Substitutions in a minibinder against a bacterial HPt domain-containing protein

Target sequence: MSEMTRESVLHDMQEAADRMGLDLEDLQEMIVDVLDDFQEKVKQLQEALNTGDHSTVKAISHDIKGAAANYGLELPSQLASEVEKDFEGQPLEAAKKLVAVVETLCGLNLDQE

Starting binder sequence: SLTAEQLVRRFKREAEAADNASKAVQIFFETVEELREVADPEEFKRSVKQIPRIFRQASEARKAR

The two are predicted to dock like this:
Amino acid sequence: MSEMTRESVLHDMQEAADRMGLDLEDLQEMIVDVLDDFQEKVKQLQEALNTGDHSTVKAISHDIKGAAANYGLELPSQLASEVEKDFEGQPLEAAKKLVAVVETLCGLNLDQE
Amino acid sequence: SLTAEQLVRRFKREAEAADNASKAVQIFFETVEELREVADPEEFKRSVKQIPRIFRQASEARKAR
């Protein structure tokens, strides 16, 4: 399990920026809005799981997976992928972990130098 | 194929139309890939520097609705 510290997450964001020819600042300017959206999405994901709305679960988890991957945020992307793939099984545990990971990210002040 | 200026204008339209910030940021990354194909390094930097402000303006407009 990867350690999610401000330093390690910013390092991963820097590597993602480097791969695309961007500055880290470019990603930092948008990350708060993206994480605010992730918070809303994980609430909707849990509701969809509780009501058996599999198409909504798949759509939401797919969006989180893609956005997180582009940011270099491997852990939330991997958890979202698990939720997306496990719609027949018990994705509730992966979804709970994803909620916790999103809350951790929100507390790291990733938009600051 | 679109110019760098046309790609930035398209991003503005699409980010403003996006349902949420996660979709808008995916459109941002797609736009960056297209900019890399059409723009030289100097033009790429200028274009990319505009986009986070456009993204935030679209986010604010979305919240206001």

All structures are computed, and each reported effect rests on a prediction about the interface rather than on a measurement.

Round 1. Val25Trp replaces a small side chain in the binder's second helix that sits against the target's Met30, Val34 and Tyr71. With this substitution, the modelled complex seems more loosely bound, and the parent sequence stays. Tryptophan keeps Met30 and Val34 but trades Tyr71 for Ala67, while the binder's Phe29 and Val32 lose the target's Leu27 and Leu22. The large ring probably crowds the site and displaces its neighbours.

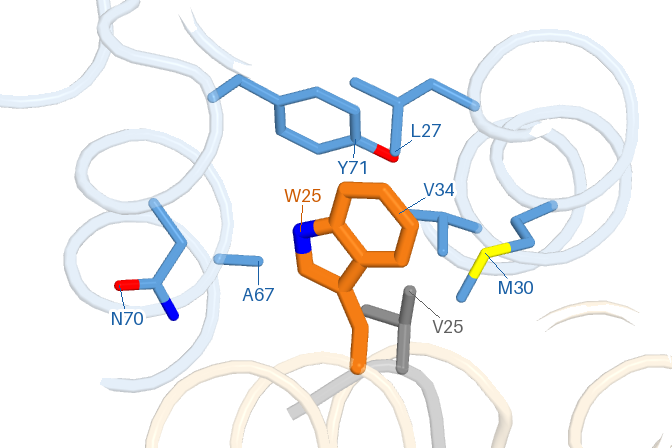
Val25Trp near the target's Met30, Val34, Ala67 and Tyr71, with the old side chain in gray, the new one in orange and target residues in blue. The close-ups each come from a single predicted structure, whose polar contacts are dashed; some don't hold up in repeat predictions, and the text doesn't count them.

Round 2. Val25Leu makes a smaller change to the same valine, between the target's Met30, Val34 and Tyr71. There is reason to expect that binding is neither stronger nor weaker, so valine stays. Leucine holds these partners and adds Ala67, but the binder's Gln26 and Phe29 let go of Ala67 and Tyr71. The site appears to accept modest aliphatic growth without rewarding it.

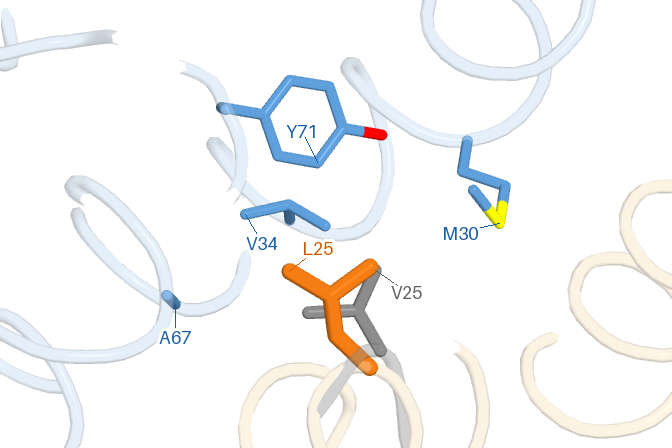
Val25Leu with the target's Met30, Val34, Ala67 and Tyr71.

Round 3. Glu33Lys reverses the charge of a second-helix residue that only grazes the target's Met20, and Lys45Ala removes a third-helix lysine paired with the target's Asp23. The variant is predicted to bind about equally, and neither substitution is kept. Lys33 rests against Met20, and Ala45 has no lasting partner. Either the lost salt bridge is worth little or the new contact offsets it.

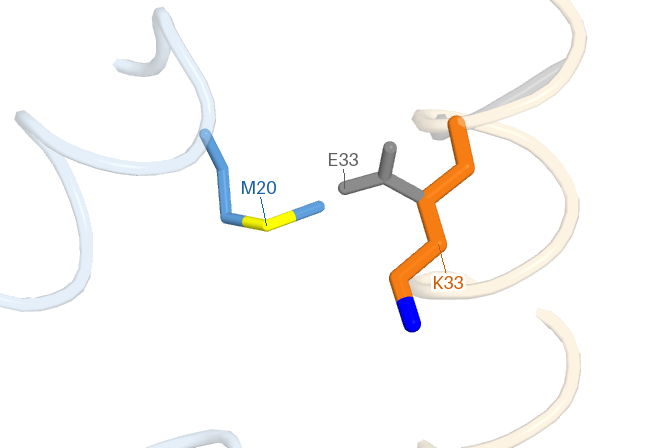
Glu33Lys beside the target's Met20.

Round 4. Phe44Leu shrinks a third-helix side chain lying over Gly21, in a loop of the target. It yields a binder expected to grip just as firmly as the parent sequence, which is retained. Leucine still covers Gly21, and the binder's Val48 picks up the target's Asp26. This contact apparently does not require an aromatic ring.

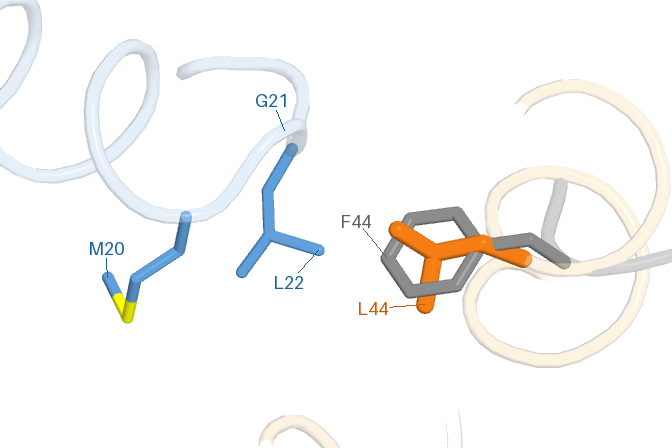
Phe44Leu over the target's Met20, Gly21 and Leu22.

Round 5. Phe28Ile and Phe55Tyr alter rings that flank the target's Met30. Phe28, in the second helix, also touches the target's Leu22, and Phe55, in the third, touches its Asp33. The modelled complex seems more loosely bound, and both substitutions are dropped. Ile28 no longer reaches Leu22, while Tyr55 exchanges packing against Asp33 for a hydrogen bond. Poorer nonpolar cover around Met30 is a plausible cause, though either substitution could be responsible.

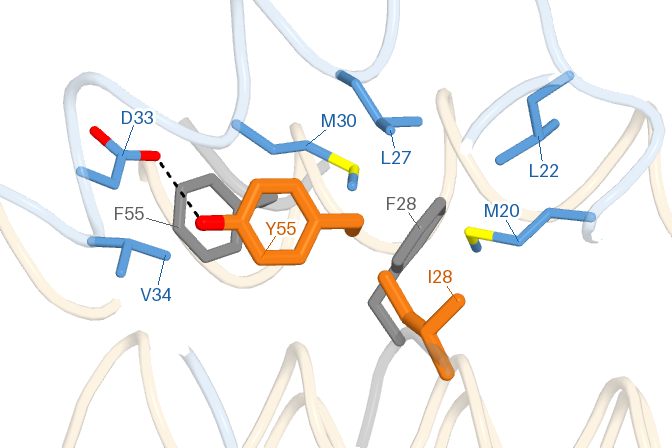
Phe28Ile and Phe55Tyr around the target's Leu22, Met30 and Asp33.

Round 6. Lys23Arg changes the second-helix lysine that forms a salt bridge with the target's Asp63, and Phe55Val shortens the side chain spanning its Met30 and Asp33. Binding is expected to be much weaker, so the parent sequence stands. Arg23 keeps the charge but finds no stable partner, and Val55 reaches only Met30. Both losses may matter, and the first shows that arginine does not automatically inherit a lysine's pairing.

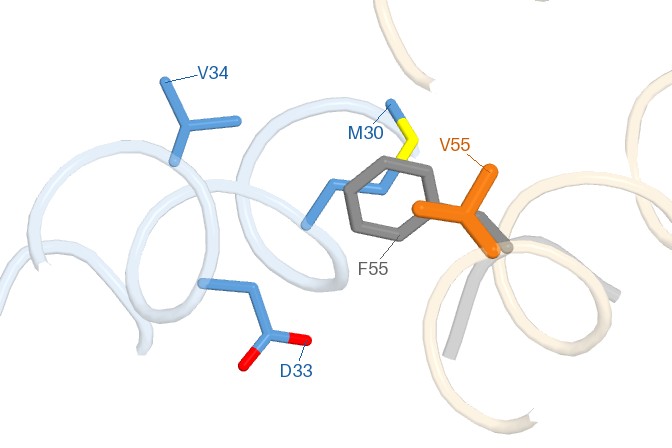
Phe55Val with the target's Met30, Asp33 and Val34.

Round 7. Asn20Gln lengthens a binder loop residue that touches the target's Asp37 and hydrogen-bonds to its Lys41. Ser59Arg replaces a third-helix serine hydrogen-bonded to the target's Asp33. The variant probably binds far worse, according to the prediction, and is set aside. Gln20 keeps Lys41 but loses Asp37. Arg59 forms a salt bridge with Asp33 as the binder's Lys63 loses its own, so the new charge may merely displace an existing one. Neither substitution can be blamed alone.

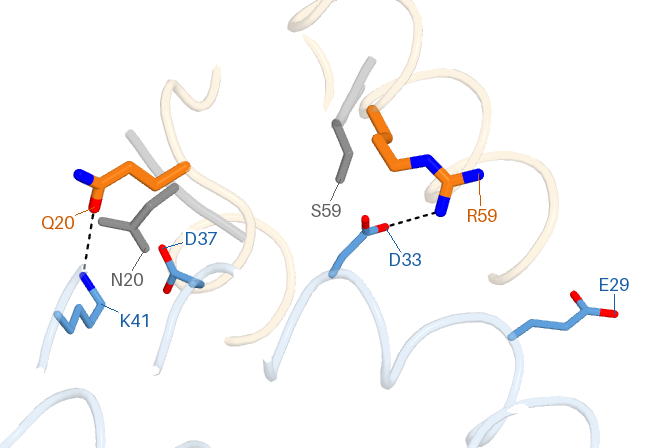
Asn20Gln and Ser59Arg with the target's Asp33, Asp37 and Lys41.

Round 8. Phe29Tyr adds a hydroxyl to the second-helix ring that sits among the target's Met20, Leu27, Asn70 and Tyr71. It yields a binder predicted to grip far less firmly than the parent sequence, and it is not kept. Tyrosine hydrogen-bonds to the backbone of Asn70 but loses Leu27 and Tyr71, and the binder's Val25 comes away from Met30 and Val34. The hydroxyl seems to draw the ring out of a largely nonpolar pocket.

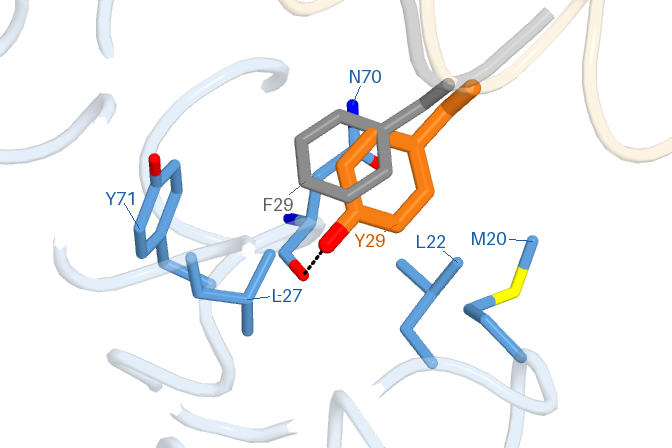
Phe29Tyr among the target's Met20, Leu27, Asn70 and Tyr71.

Round 9. Ala21Glu puts an acid at the start of the binder's second helix, where alanine touches the target's Asp33. The modelled complex seems just as tightly bound, and alanine stays. Glutamate lies against both Asp33 and Asp37, with its charge close to the latter. The added contact may balance the repulsion.

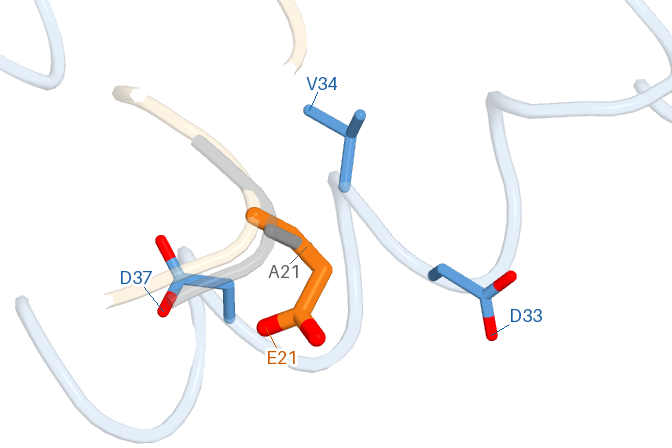
Ala21Glu beside the target's Asp33, Val34 and Asp37.

Round 10. Phe29Tyr, in the pocket formed by the target's Met20, Leu27, Asn70 and Tyr71, is combined with Val48Ala, which trims a third-helix contact with the target's Leu22. There is reason to expect weaker binding, and neither is carried forward. Tyr29 again misses Leu27 and Tyr71, and Ala48 hardly reaches Leu22. The drop is milder than with tyrosine alone, perhaps because the binder's Phe28 now reaches Met20 and Leu27.

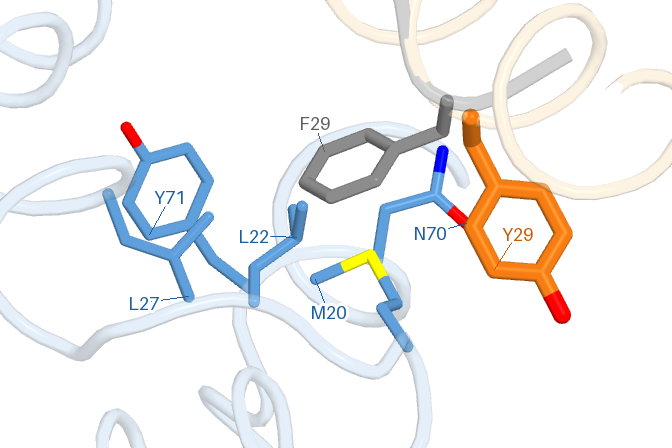
Phe29Tyr with the target's Met20, Leu22, Leu27, Asn70 and Tyr71.

Round 11. Phe55Tyr, this time alone, modifies the ring lying across the target's Met30 and Asp33. The variant is predicted to bind far worse, so phenylalanine stays. Tyrosine again keeps Met30 and hydrogen-bonds to Asp33, while the binder's Asn20 and Phe44 lose the target's Lys41 and Gly21. Accommodating the hydroxyl may shift the whole binder. The contacts do not explain why the pairing with Phe28Ile in round 5 costs less.

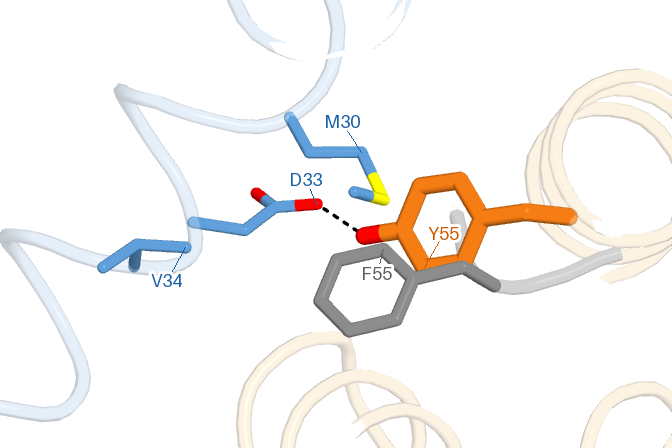
Phe55Tyr against the target's Met30, Asp33 and Val34.

Round 12. Ser22Ala removes the hydroxyl from a second-helix residue that hydrogen-bonds to the target's Asp37 through both side chain and backbone. Gln26Asp replaces a glutamine one turn along, which touches the target's Ala67. Together they yield a binder expected to grip just as firmly, and the parent sequence is unchanged. Ala22 retains the backbone bond, and Asp26 gives up Ala67 for a hydrogen bond to the target's Asn70. One polar contact may be compensating for another.

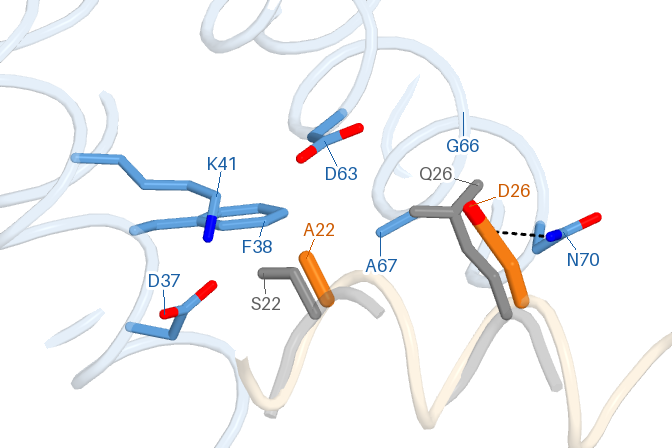
Ser22Ala and Gln26Asp with the target's Asp37, Ala67 and Asn70.

Round 13. Phe28Arg puts a charge where the binder meets the target's Leu22 and Met30, and Phe44Tyr adds a hydroxyl to the ring over its Gly21. The modelled complex seems far more loosely bound, and both are discarded. The prediction gives no reliable placement, so the new contacts cannot be read. Burying arginine against nonpolar side chains is the likelier problem, but that is an inference from chemistry.

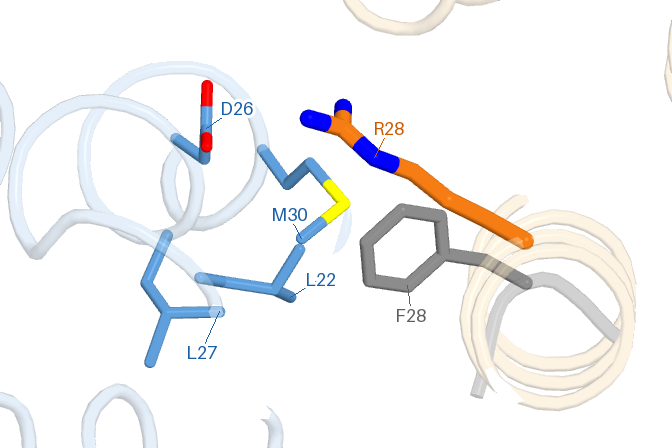
Phe28Arg near the target's Leu22, Leu27 and Met30.

Round 14. Ser22Thr adds a methyl group to the serine whose backbone and hydroxyl both bond to the target's Asp37. There is reason to expect that it makes binding stronger, and the variant becomes the parent sequence. Threonine preserves those bonds and also nestles against the target's Phe38, Lys41 and Asp63, while the binder's Gln26 gains a hydrogen bond to Asn70. The methyl group probably fills a small hollow without disturbing the polar anchor.

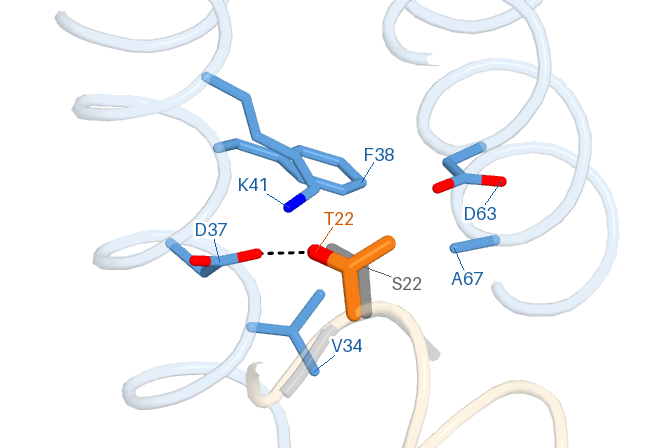
Ser22Thr among the target's Asp37, Phe38, Lys41 and Asp63.

Round 15. Asn20His changes the loop residue that meets the target's Asp37 and Lys41, and Phe28Met replaces the ring against its Leu22 and Met30. The variant is predicted to bind far worse than the Thr22 parent sequence, which stays. His20 loses the hydrogen bond to Lys41, and the methionine at 28 trades Leu22 for the target's Met20. The binder's Lys23 also parts from Asp63. Both the polar and the nonpolar contacts appear disturbed, with no way to apportion the loss.

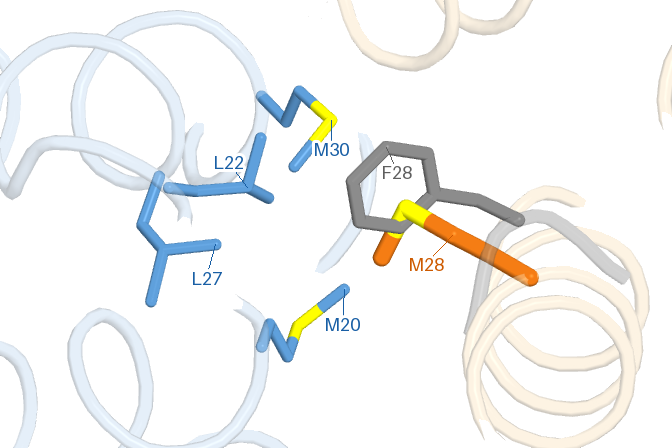
Phe28Met with the target's Met20, Leu22, Leu27 and Met30.

Round 16. Pro52Ile and Ser59Asn both lie in the binder's third helix, where proline rests on the target's Asp26 and Glu29, and serine touches and hydrogen-bonds to its Asp33. They yield a binder predicted to grip more firmly, and both join Thr22 in the parent sequence. Ile52 keeps proline's partners and extends to Met30, while Asn59 maintains the contacts with Asp33. The gain comes despite the binder's Lys63 losing its salt bridge to Asp33. Better cover of Met30 and a more regular helix without proline could explain it, but neither substitution is tested alone.

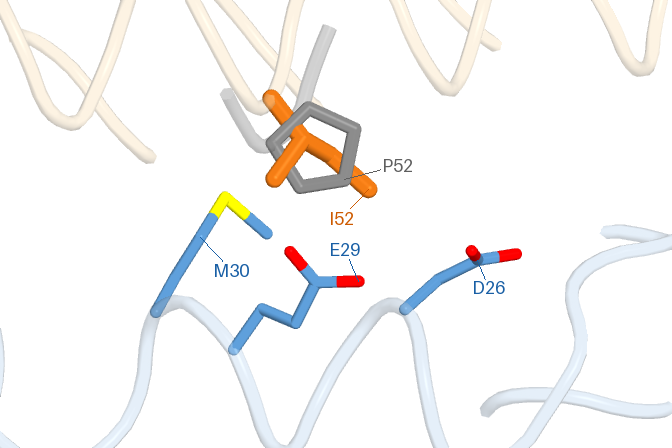
Pro52Ile against the target's Asp26, Glu29 and Met30.

Round 17. Phe29Arg places a long, charged side chain where the ring contacts the target's Met20, Leu27, Asn70 and Tyr71. With it, the modelled complex seems more loosely bound, so phenylalanine remains. Arginine hydrogen-bonds to Asn70 but misses Leu27 and Tyr71, and the binder's Gln26 loses its bonds to Ala67 and Asn70. As with tyrosine, a polar contact seems a poor exchange for filling this pocket.

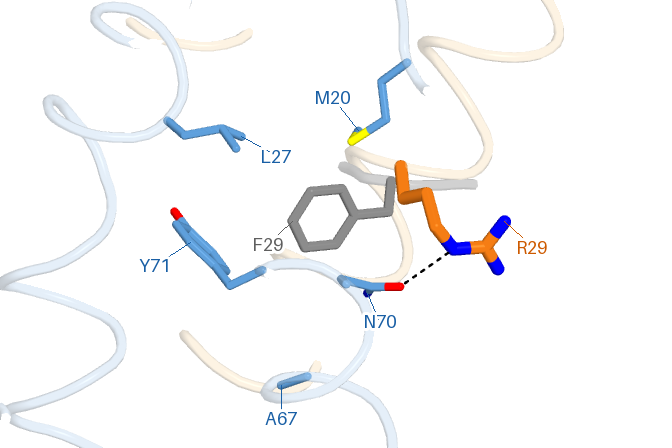
Phe29Arg among the target's Met20, Leu27, Asn70 and Tyr71.

Round 18. Phe44Met replaces the ring that now covers the target's Gly21 and Leu22, and Lys49Arg changes a third-helix residue with no persistent target contact in this parent sequence. Binding is expected to be neither stronger nor weaker, and neither is adopted. Met44 only brushes the target's loop, and Arg49 remains unpaired. Together with round 4, this suggests that position 44 contributes little.

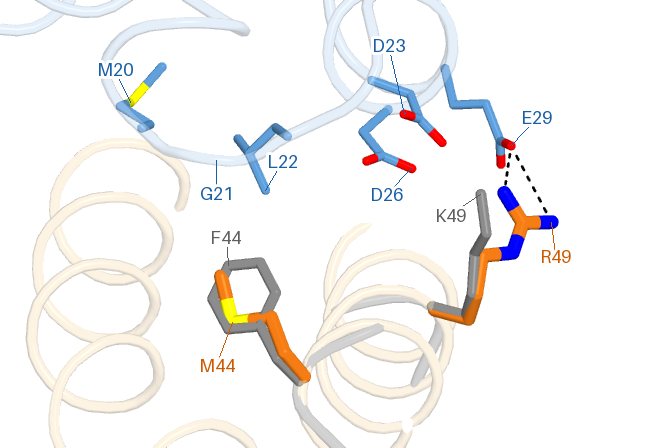
Phe44Met and Lys49Arg near the target's Gly21, Leu22, Asp23 and Asp26.

Round 19. Ala21Arg enlarges the residue beside the target's Asp33. Gln26Asp shortens a glutamine that now lies against the target's Gly66 and Ala67 and hydrogen-bonds to Asn70 and the Ala67 backbone. The variant is predicted to bind far worse and is not kept. Arg21 forms salt bridges with the target's Asp37 and Glu40, but the binder's Thr22 loses its side-chain bond to Asp37 and Lys23 loses Asp63. Asp26 holds only Asn70. Arginine may compete for Asp37, and aspartate, tolerated alongside Ala22 in round 12, may cost more now that glutamine has more to lose.

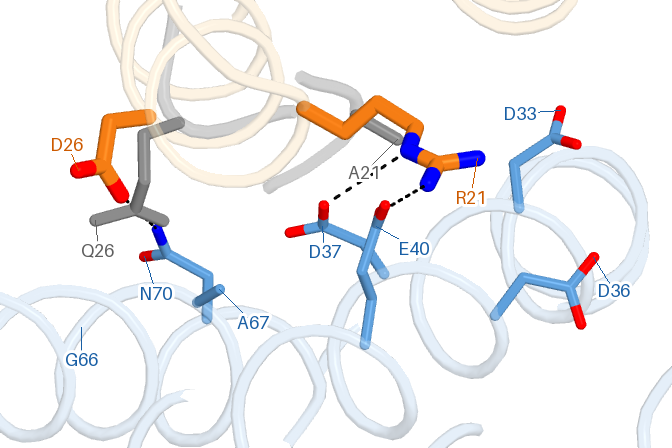
Ala21Arg and Gln26Asp with the target's Asp37, Glu40, Ala67 and Asn70.

The best design overall is the round 16 variant, carrying Ser22Thr, Pro52Ile and Ser59Asn. It is predicted to bind far better than the starting binder, with a confidently modelled interface.

Final binder sequence: SLTAEQLVRRFKREAEAADNATKAVQIFFETVEELREVADPEEFKRSVKQIIRIFRQANEARKAR

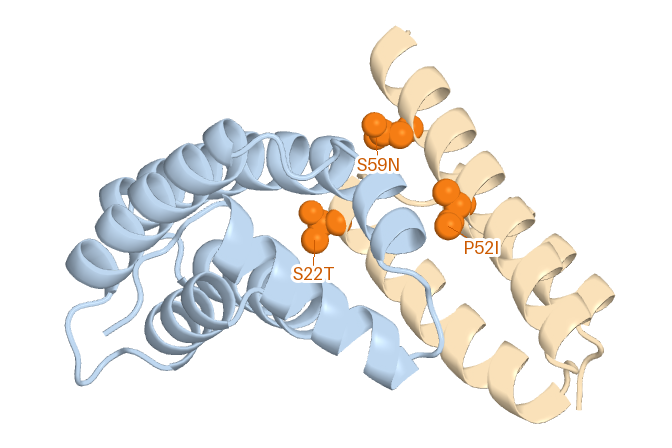
The whole final complex, with the target in pale blue, the binder in pale orange and the side chains that differ from the start as orange spheres.

The predictions favor a binder that covers the target's nonpolar patch of Met20, Leu22, Leu27, Met30, Val34 and Tyr71 with closely fitted hydrophobic side chains. Phenylalanine is preferred at binder positions 29 and 55, where even an added hydroxyl is costly. It also looks safest at 28, although that position only changes alongside others. Position 25 suits valine or leucine, and isoleucine at 52, introduced with Asn59, extends the cover of Met30.

Around this patch, the predictions favor precisely placed polar residues. Threonine at binder position 22 gives the clearest single gain, bonding to the target's Asp37 while fitting against Phe38. The best design also keeps Asn20 on the target's Lys41, Lys23 on Asp63, Gln26 on Ala67 and Asn70, and Asn59 on Asp33, though their separate contributions are untested. Binder positions 33, 44, 45 and 49 appear more forgiving.

The things to avoid are a bulky ring at 25, polar or charged groups at 29 and 55 and probably at 28, and new hydrogen bonds or salt bridges that displace existing contacts. The target's surface is acidic, yet no variant that introduces an arginine improves predicted binding.